Q: The target is the putative pterin-4-alpha-carbinolamine dehydratase of Paracidovorax citrulli: MTSSSMLTKKDWSAHARRALSPTEIVTRLADLQGWALSGDGAAVAIEKTYRFANYYETISFVNAVAFIANAQDHHPDLSVHYDRCVVRLNTHDVKGISTTDLECAARFDALLAASE

The starting binder is a nanobody, numbered sequentially along its chain: DVQLVESGGGLVQAGGSLRLSCAASGFTFSTNTMYWGRQAPGKGREWVSDIDPSGGTTYYASSVKGRFTISRDNAKNTLYLQMNNLKPEDTALYYCVKLVRGSGGLIRFVWGQGTQVTVSS

Predicted starting complex, target first:
Amino acid sequence: MTSSSMLTKKDWSAHARRALSPTEIVTRLADLQGWALSGDGAAVAIEKTYRFANYYETISFVNAVAFIANAQDHHPDLSVHYDRCVVRLNTHDVKGISTTDLECAARFDALLAASE
Amino acid sequence: DVQLVESGGGLVQAGGSLRLSCAASGFTFSTNTMYWGRQAPGKGREWVSDIDPSGGTTYYASSVKGRFTISRDNAKNTLYLQMNNLKPEDTALYYCVKLVRGSGGLIRFVWGQGTQVTVSS
């Protein structure tokens, strides 16, 4: 019996994604080290710079980000440099930041926690 | 060495069900996010689903959401994919997948050998 998971599968997030308030964003970013607001208005986003030793490591991270982005059908803007990748996330159809952006941010951070 | 061995594939008619298993060894299964991927004939590899270490958070590709269920048994080091209401477009080699990060920060995916799923109309 999975009452909570059945409700989640039919819940309102599947019907309407919304822009989060500034207070909601700040609260959620407190748990996302290195992620910060950038831009304003419809161009507002959350942004993090990931740093690496060389282009091989940078590109390997970019490829893993692409895997997750395709999985969520939600794609960041990426600025890829020799030793860093700047990741920007927002939700164009709500002209702001949604919970999807925060979920993607957490999943990208988790790529760096992989080991063995 | 990381080893991922899939099983449970086969031939099934459209609308049918299959349950895939992945036996994992060579790493601490219970602390790792696990993934299912697939590769249809003549296509590239694509992500299907993933599940966090506890089993509490799952994600699905839109093409399988509502039909497939990922799960894990950490006591048995086994990942599962329950596939219901199968369609011909689900025909593919299905892979168990793990991310590996080396000490230098290089991230790569480890894919198993795969198990063939063929859905006839």

A: Every structure and binding outcome here comes from computation, not experiment.

Q: Does the binder replacement I107L increase binding, decrease it or leave it unchanged?

A: Predicted binding increases, and this mutant becomes the working design. In CDR3, either residue rests against target S60 and F61 and hydrogen-bonds to S60 through its backbone. The gains lie elsewhere: binder N32 and R101 form hydrogen bonds with target S115, and binder V100 meets target E116. Leucine's different branching may let the loop settle better.

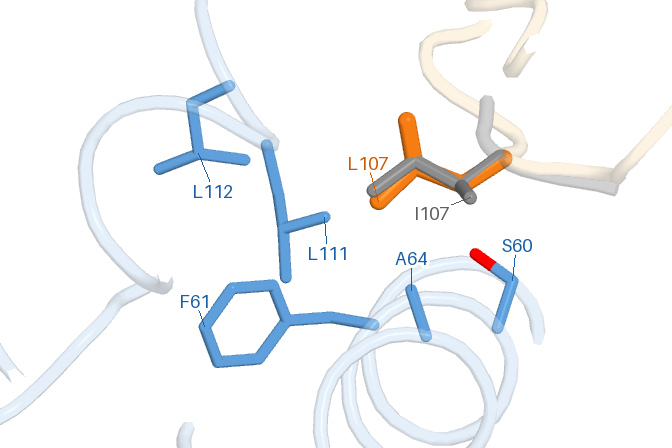
I107L near target S60, F61 and L111, with the old side chain gray, the new one orange and target residues blue. In every panel, a dashed line is a polar contact in that particular model; the text counts only contacts that most of the models share.

Q: Is D50S likely to strengthen binding?

A: No, it is predicted to weaken it greatly. Binder D50, in CDR2, forms a salt bridge with target R107, which a neutral serine cannot do. The mutant cannot be placed reliably on the target, so blaming the lost charge is an inference.

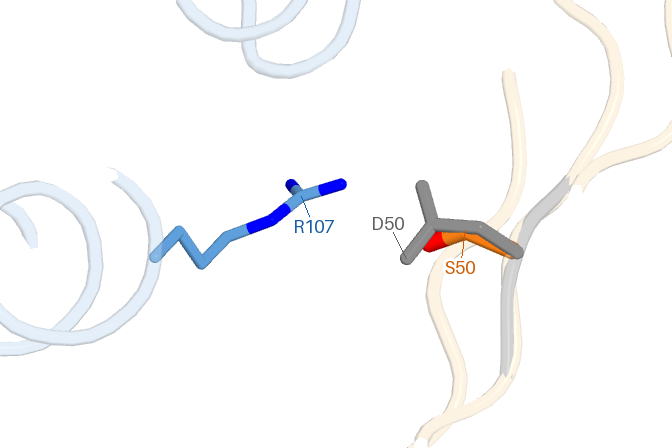
D50S beside target R107, with the mutant overlaid on the earlier pose.

Q: What consequence does R101L+F109L have for binding?

A: Modelled binding becomes much weaker. In CDR3, R101 hydrogen-bonds to the backbone of target L112 and S115, while F109 lies against target A64 and F67. The leucines remove a polar side chain and an aromatic ring, but no dependable pose emerges, and neither replacement can be blamed separately.

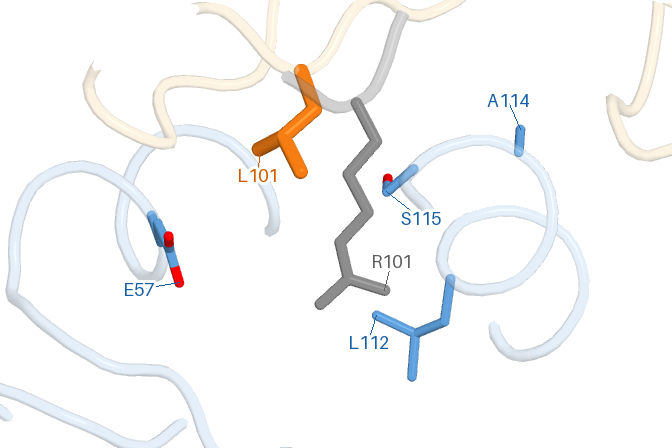
R101L with target E57, L112, A114 and S115.

Q: How would you classify the effect of N32L?

A: Computed binding decreases. In CDR1, N32 hydrogen-bonds to target S115, whereas leucine only grazes A114 and S115. Binder K98 and R101 also lose their bonds to the backbone of target S115, suggesting that the small amide supports a wider polar network.

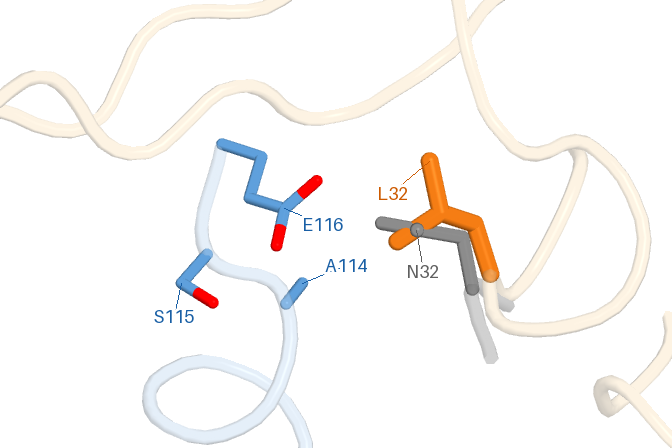
N32L with target A114, S115 and E116.

Q: Is L107W likely to improve binding?

A: No, binding is expected to weaken. Tryptophan keeps the contacts with target S60 and F61 and reaches L111, L112 and A114. Binder R101 gains a salt bridge with target E57 but loses its bond to L112, and binder V100 leaves target E116. The bulky ring may cover more surface at its neighbours' expense.

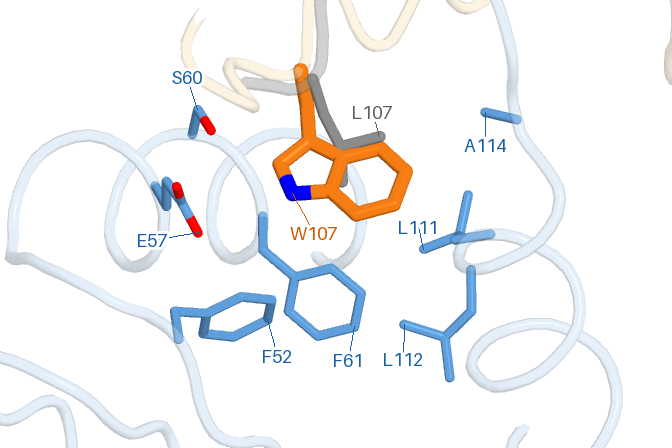
L107W among target S60, F61, L111, L112 and A114.

Q: What does G105H do to binding?

A: Predicted binding is about the same, so the working design keeps glycine. That CDR3 residue only brushes target E57 and S60, while histidine meets F52 and L112 and makes a backbone hydrogen bond to E57. The pose shifts, however, and binder N32 and K98 lose their bonds to target S115. Gains and losses plausibly cancel.

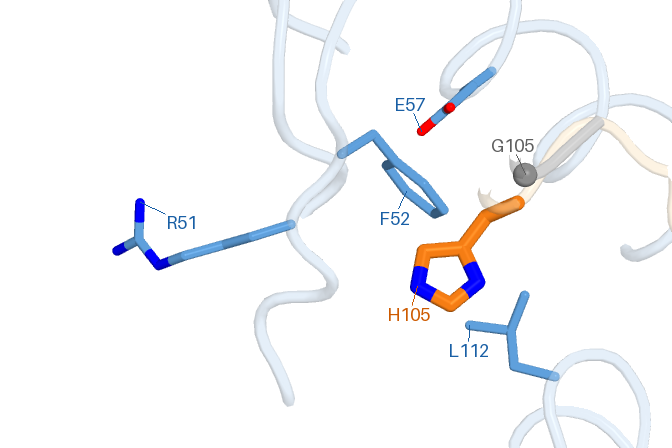
G105H with target R51, F52, E57 and L112.

Q: Is binding increased, decreased or unchanged by F27Q?

A: It is essentially unchanged in the prediction, and F27 stays. Either CDR1 side chain makes only glancing contact with target E116. Binder T28 takes over from V100 against that residue, and hydrogen bonds to target S115 are lost, so not every lost contact carries a clear cost.

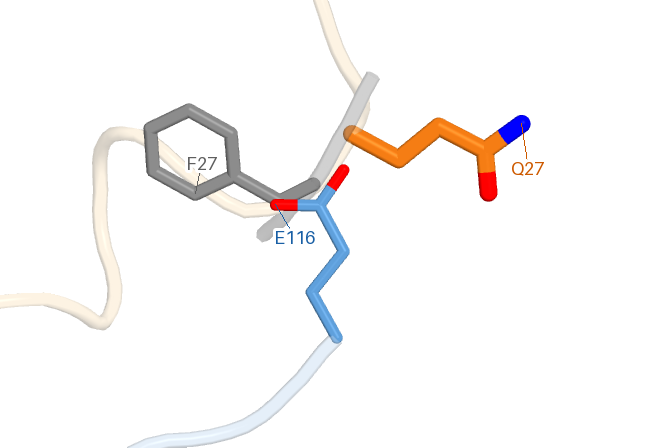
F27Q beside target E116.

Q: Is L106I likely to strengthen binding?

A: Yes, the prediction favors it, and I106 joins the working design. Both side chains sit against Y56 and S60 on a target helix, so the contacts do not explain the gain. Isoleucine branches closer to the backbone and might restrain CDR3 usefully.

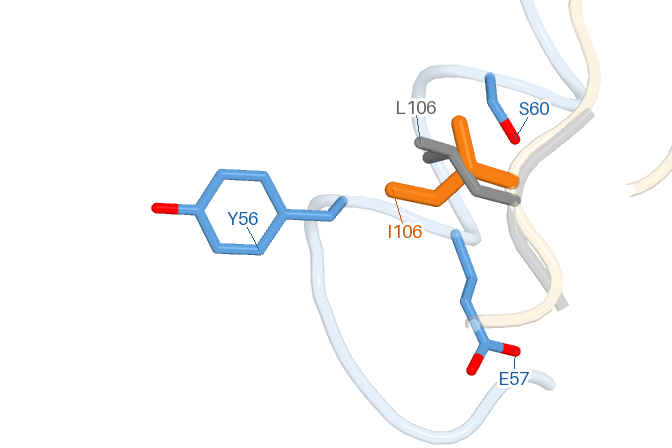
L106I with target Y56, E57 and S60.

Q: What consequence does D50Y have?

A: Computed binding becomes far weaker. The salt bridge with target R107 disappears, and the nanobody adopts a different pose, with tyrosine against target F67 and I68. A small and a large neutral residue now both fare badly, which points to the negative charge as an anchor.

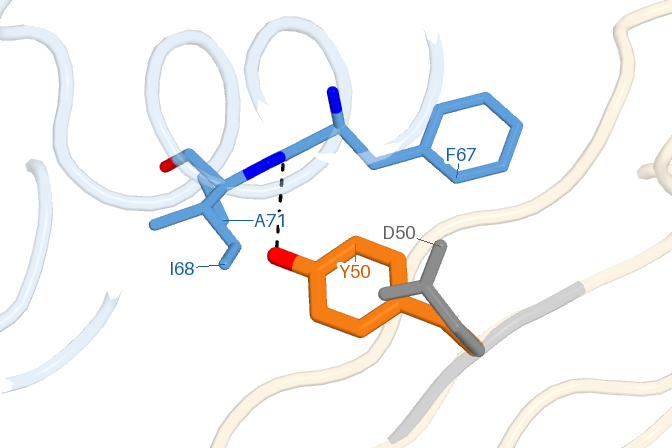
D50Y near target F67, I68 and A71, with the earlier binder overlaid on the mutant's pose.

Q: How would you classify G104D+R108S?

A: Predicted binding increases, and both CDR3 replacements enter the working design. Binder position 104 scarcely reaches target E57 before or after, and 108 has no persistent target contact. Binder K98 gains a hydrogen bond to the backbone of target E116. Altered loop shape or charge could be responsible, but neither replacement can take the credit alone.

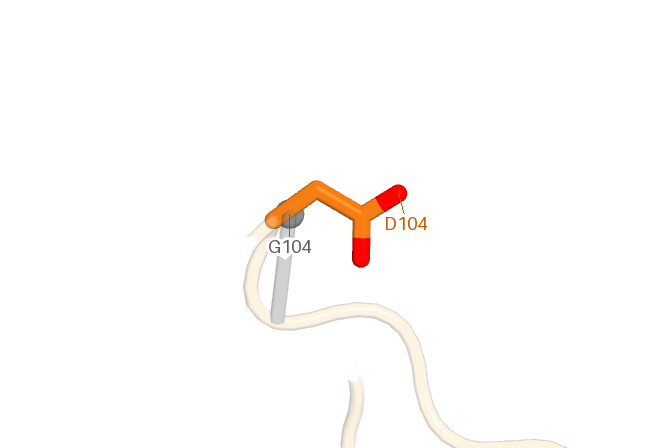
G104D on the binder, with no target residue near enough to draw.

Q: Is L107I likely to strengthen binding in this background?

A: No, it is predicted to weaken it. Restoring isoleucine preserves the contacts with target S60 and F61, but binder K98 loses its bond to target E116. As in the first mutant, the difference between these isomers seems to act through the surrounding loop.

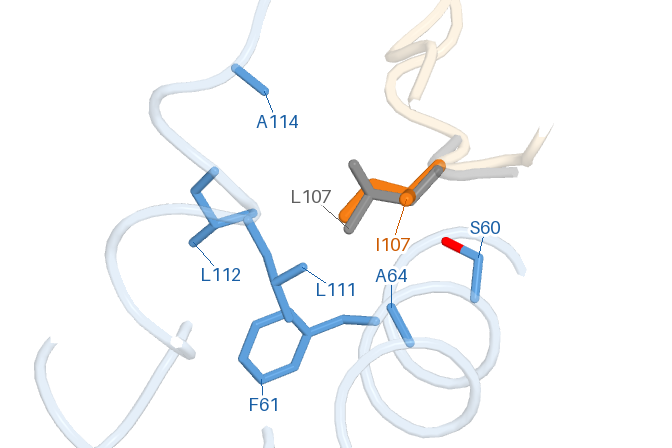
L107I with target S60, F61, A64 and L111.

Q: What happens to binding with I106L?

A: Modelled binding becomes much weaker. In the current working design, isoleucine leans on target Y56. Leucine touches both Y56 and E57, but binder S103 loses its backbone hydrogen bond to target E116. That fits a role for isoleucine in shaping CDR3, though it hardly explains so large a drop.

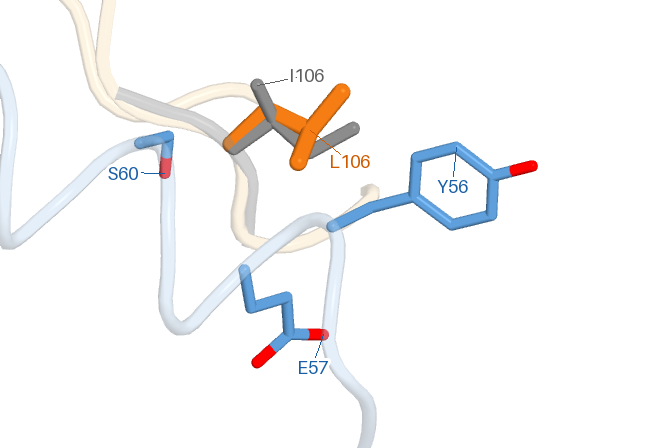
I106L with target Y56, E57 and S60.

Q: Does T33S+L107I raise binding, lower it or leave it alone?

A: It lowers predicted binding. Neither residue at CDR1 position 33 consistently touches the target, and binder position 107 keeps its partners. Hydrogen bonds from binder K98 to target E116 and from binder R101 to target S115 disappear. L107I is already unfavorable alone, so T33S need not contribute.

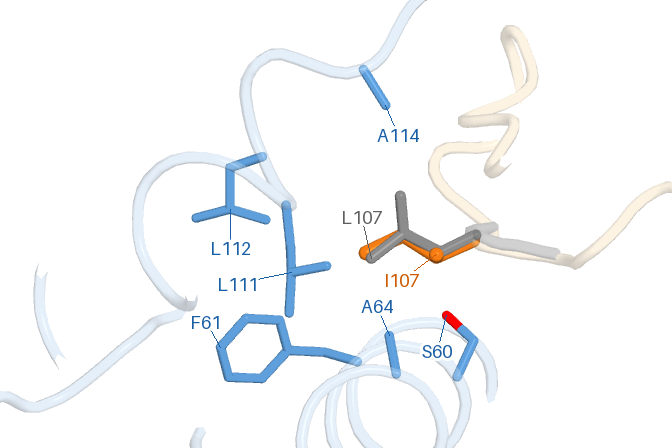
L107I, from T33S+L107I, with target S60, F61, A64 and L111.

Q: Is K98R likely to strengthen binding?

A: No, it is computed to be about neutral, and lysine stays. Both CDR3 side chains hydrogen-bond to the backbone of target S115 and E116. Either long, positively charged donor appears to suit this site.

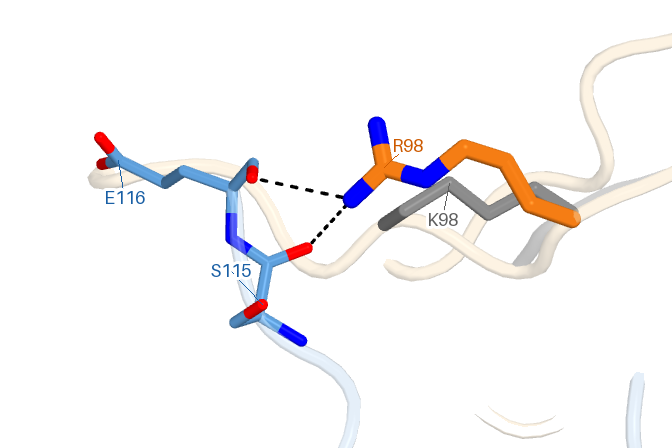
K98R with target S115 and E116.

Q: What consequence does L107M have?

A: Binding is expected to become far weaker. Leucine fits against target S60 and F61, but the methionine mutant has no trustworthy placement to compare. Since methionine is also hydrophobic, leucine's branched shape probably matters as well as its greasiness.

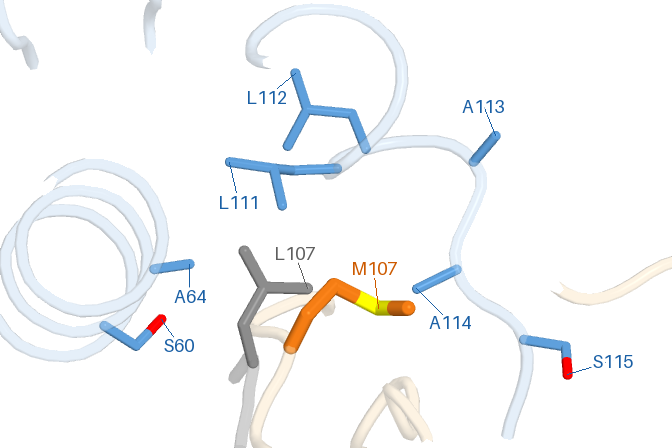
L107M overlaid on the earlier pose, near target S60, A64, L111 and L112.

Q: How would you classify D50E+G102Y?

A: Predicted binding decreases. Glutamate retains the salt bridge with target R107. In CDR3, G102 skims target E116, whereas tyrosine finds no lasting contact. The longer acid may fit less well, or the loop may need glycine's flexibility, and this pair cannot separate the two.

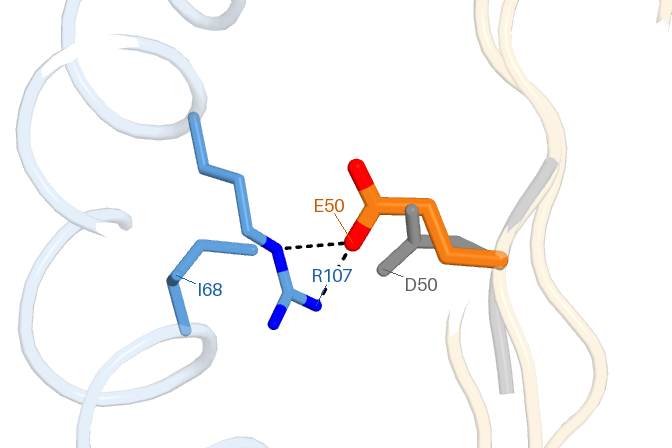
D50E with target I68 and R107.

Q: Is L107T likely to improve binding?

A: No, a large loss is predicted. Threonine is smaller and more polar than leucine, so it probably covers target S60 and F61 poorly. The mutant's pose is too uncertain to confirm that.

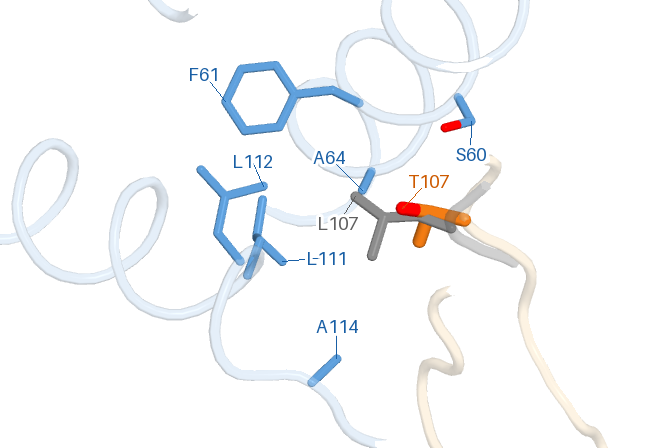
L107T overlaid on the earlier pose, near target S60, F61, A64 and L111.

Q: What does L99M+G105N do to binding?

A: Computed binding becomes much weaker. In CDR3, L99 nestles against target L111 and A114, while methionine only lightly touches A64, L111 and S115. Asparagine meets target E57 more closely than glycine does. The pose shifts, and binder N32, V100 and R101 lose contacts with target S115, E116 and L112, respectively. Either replacement, or both, could cause this.

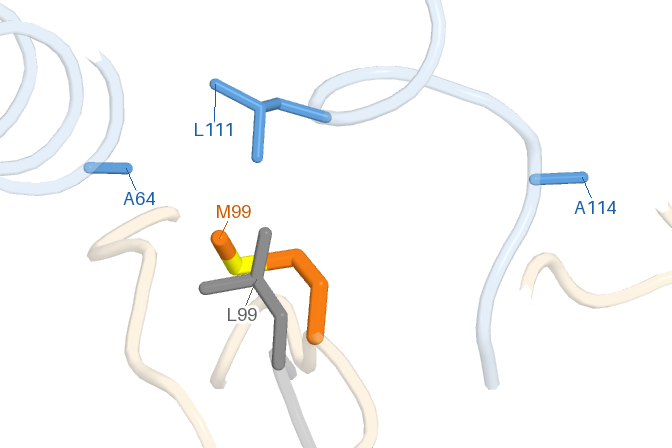
L99M with target A64, L111 and A114.

Q: Which design ranks highest overall?

A: The working design with G104D+L106I+I107L+R108S is predicted to bind far better than the start, with moderate confidence in its interface. Its sequence is: DVQLVESGGGLVQAGGSLRLSCAASGFTFSTNTMYWGRQAPGKGREWVSDIDPSGGTTYYASSVKGRFTISRDNAKNTLYLQMNNLKPEDTALYYCVKLVRGSDGILSFVWGQGTQVTVSS

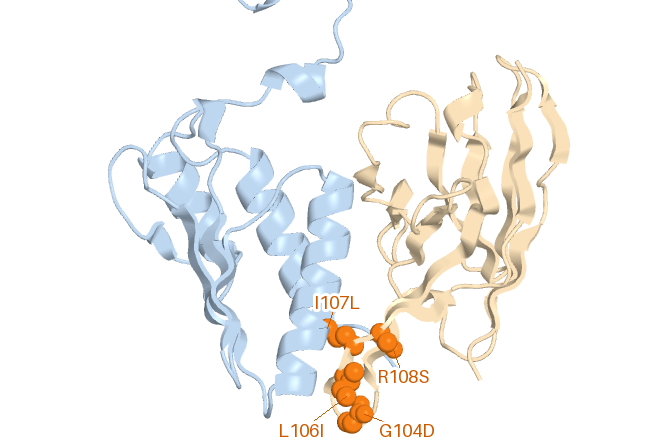
The whole final complex, with the target pale blue, the binder pale orange and side chains differing from the start as orange spheres.

Q: What does this target want from a binder?

A: The predictions favor precisely shaped hydrophobic residues along its helices: isoleucine at binder 106 against target Y56, and leucine at binder 107 against target S60 and F61. Binder L99 covers target L111 and A114, and binder aromatics Y35, W47, F109 and W111 gather around target F67, though none of these five is varied alone.

They also favor aspartate at binder 50, paired with target R107, and hydrogen bonds from binder N32, K98, R101 and S103 to the target's end, between L112 and E116. Arginine serves about as well at binder 98, and binder D104 and S108 are favored as a pair.

They argue against removing the charge at binder 50, putting leucine at 32 or 106, or exchanging L107 for something bulkier, more flexible, more polar or differently branched. Extra contact at one position is no sure gain when it disturbs those around it.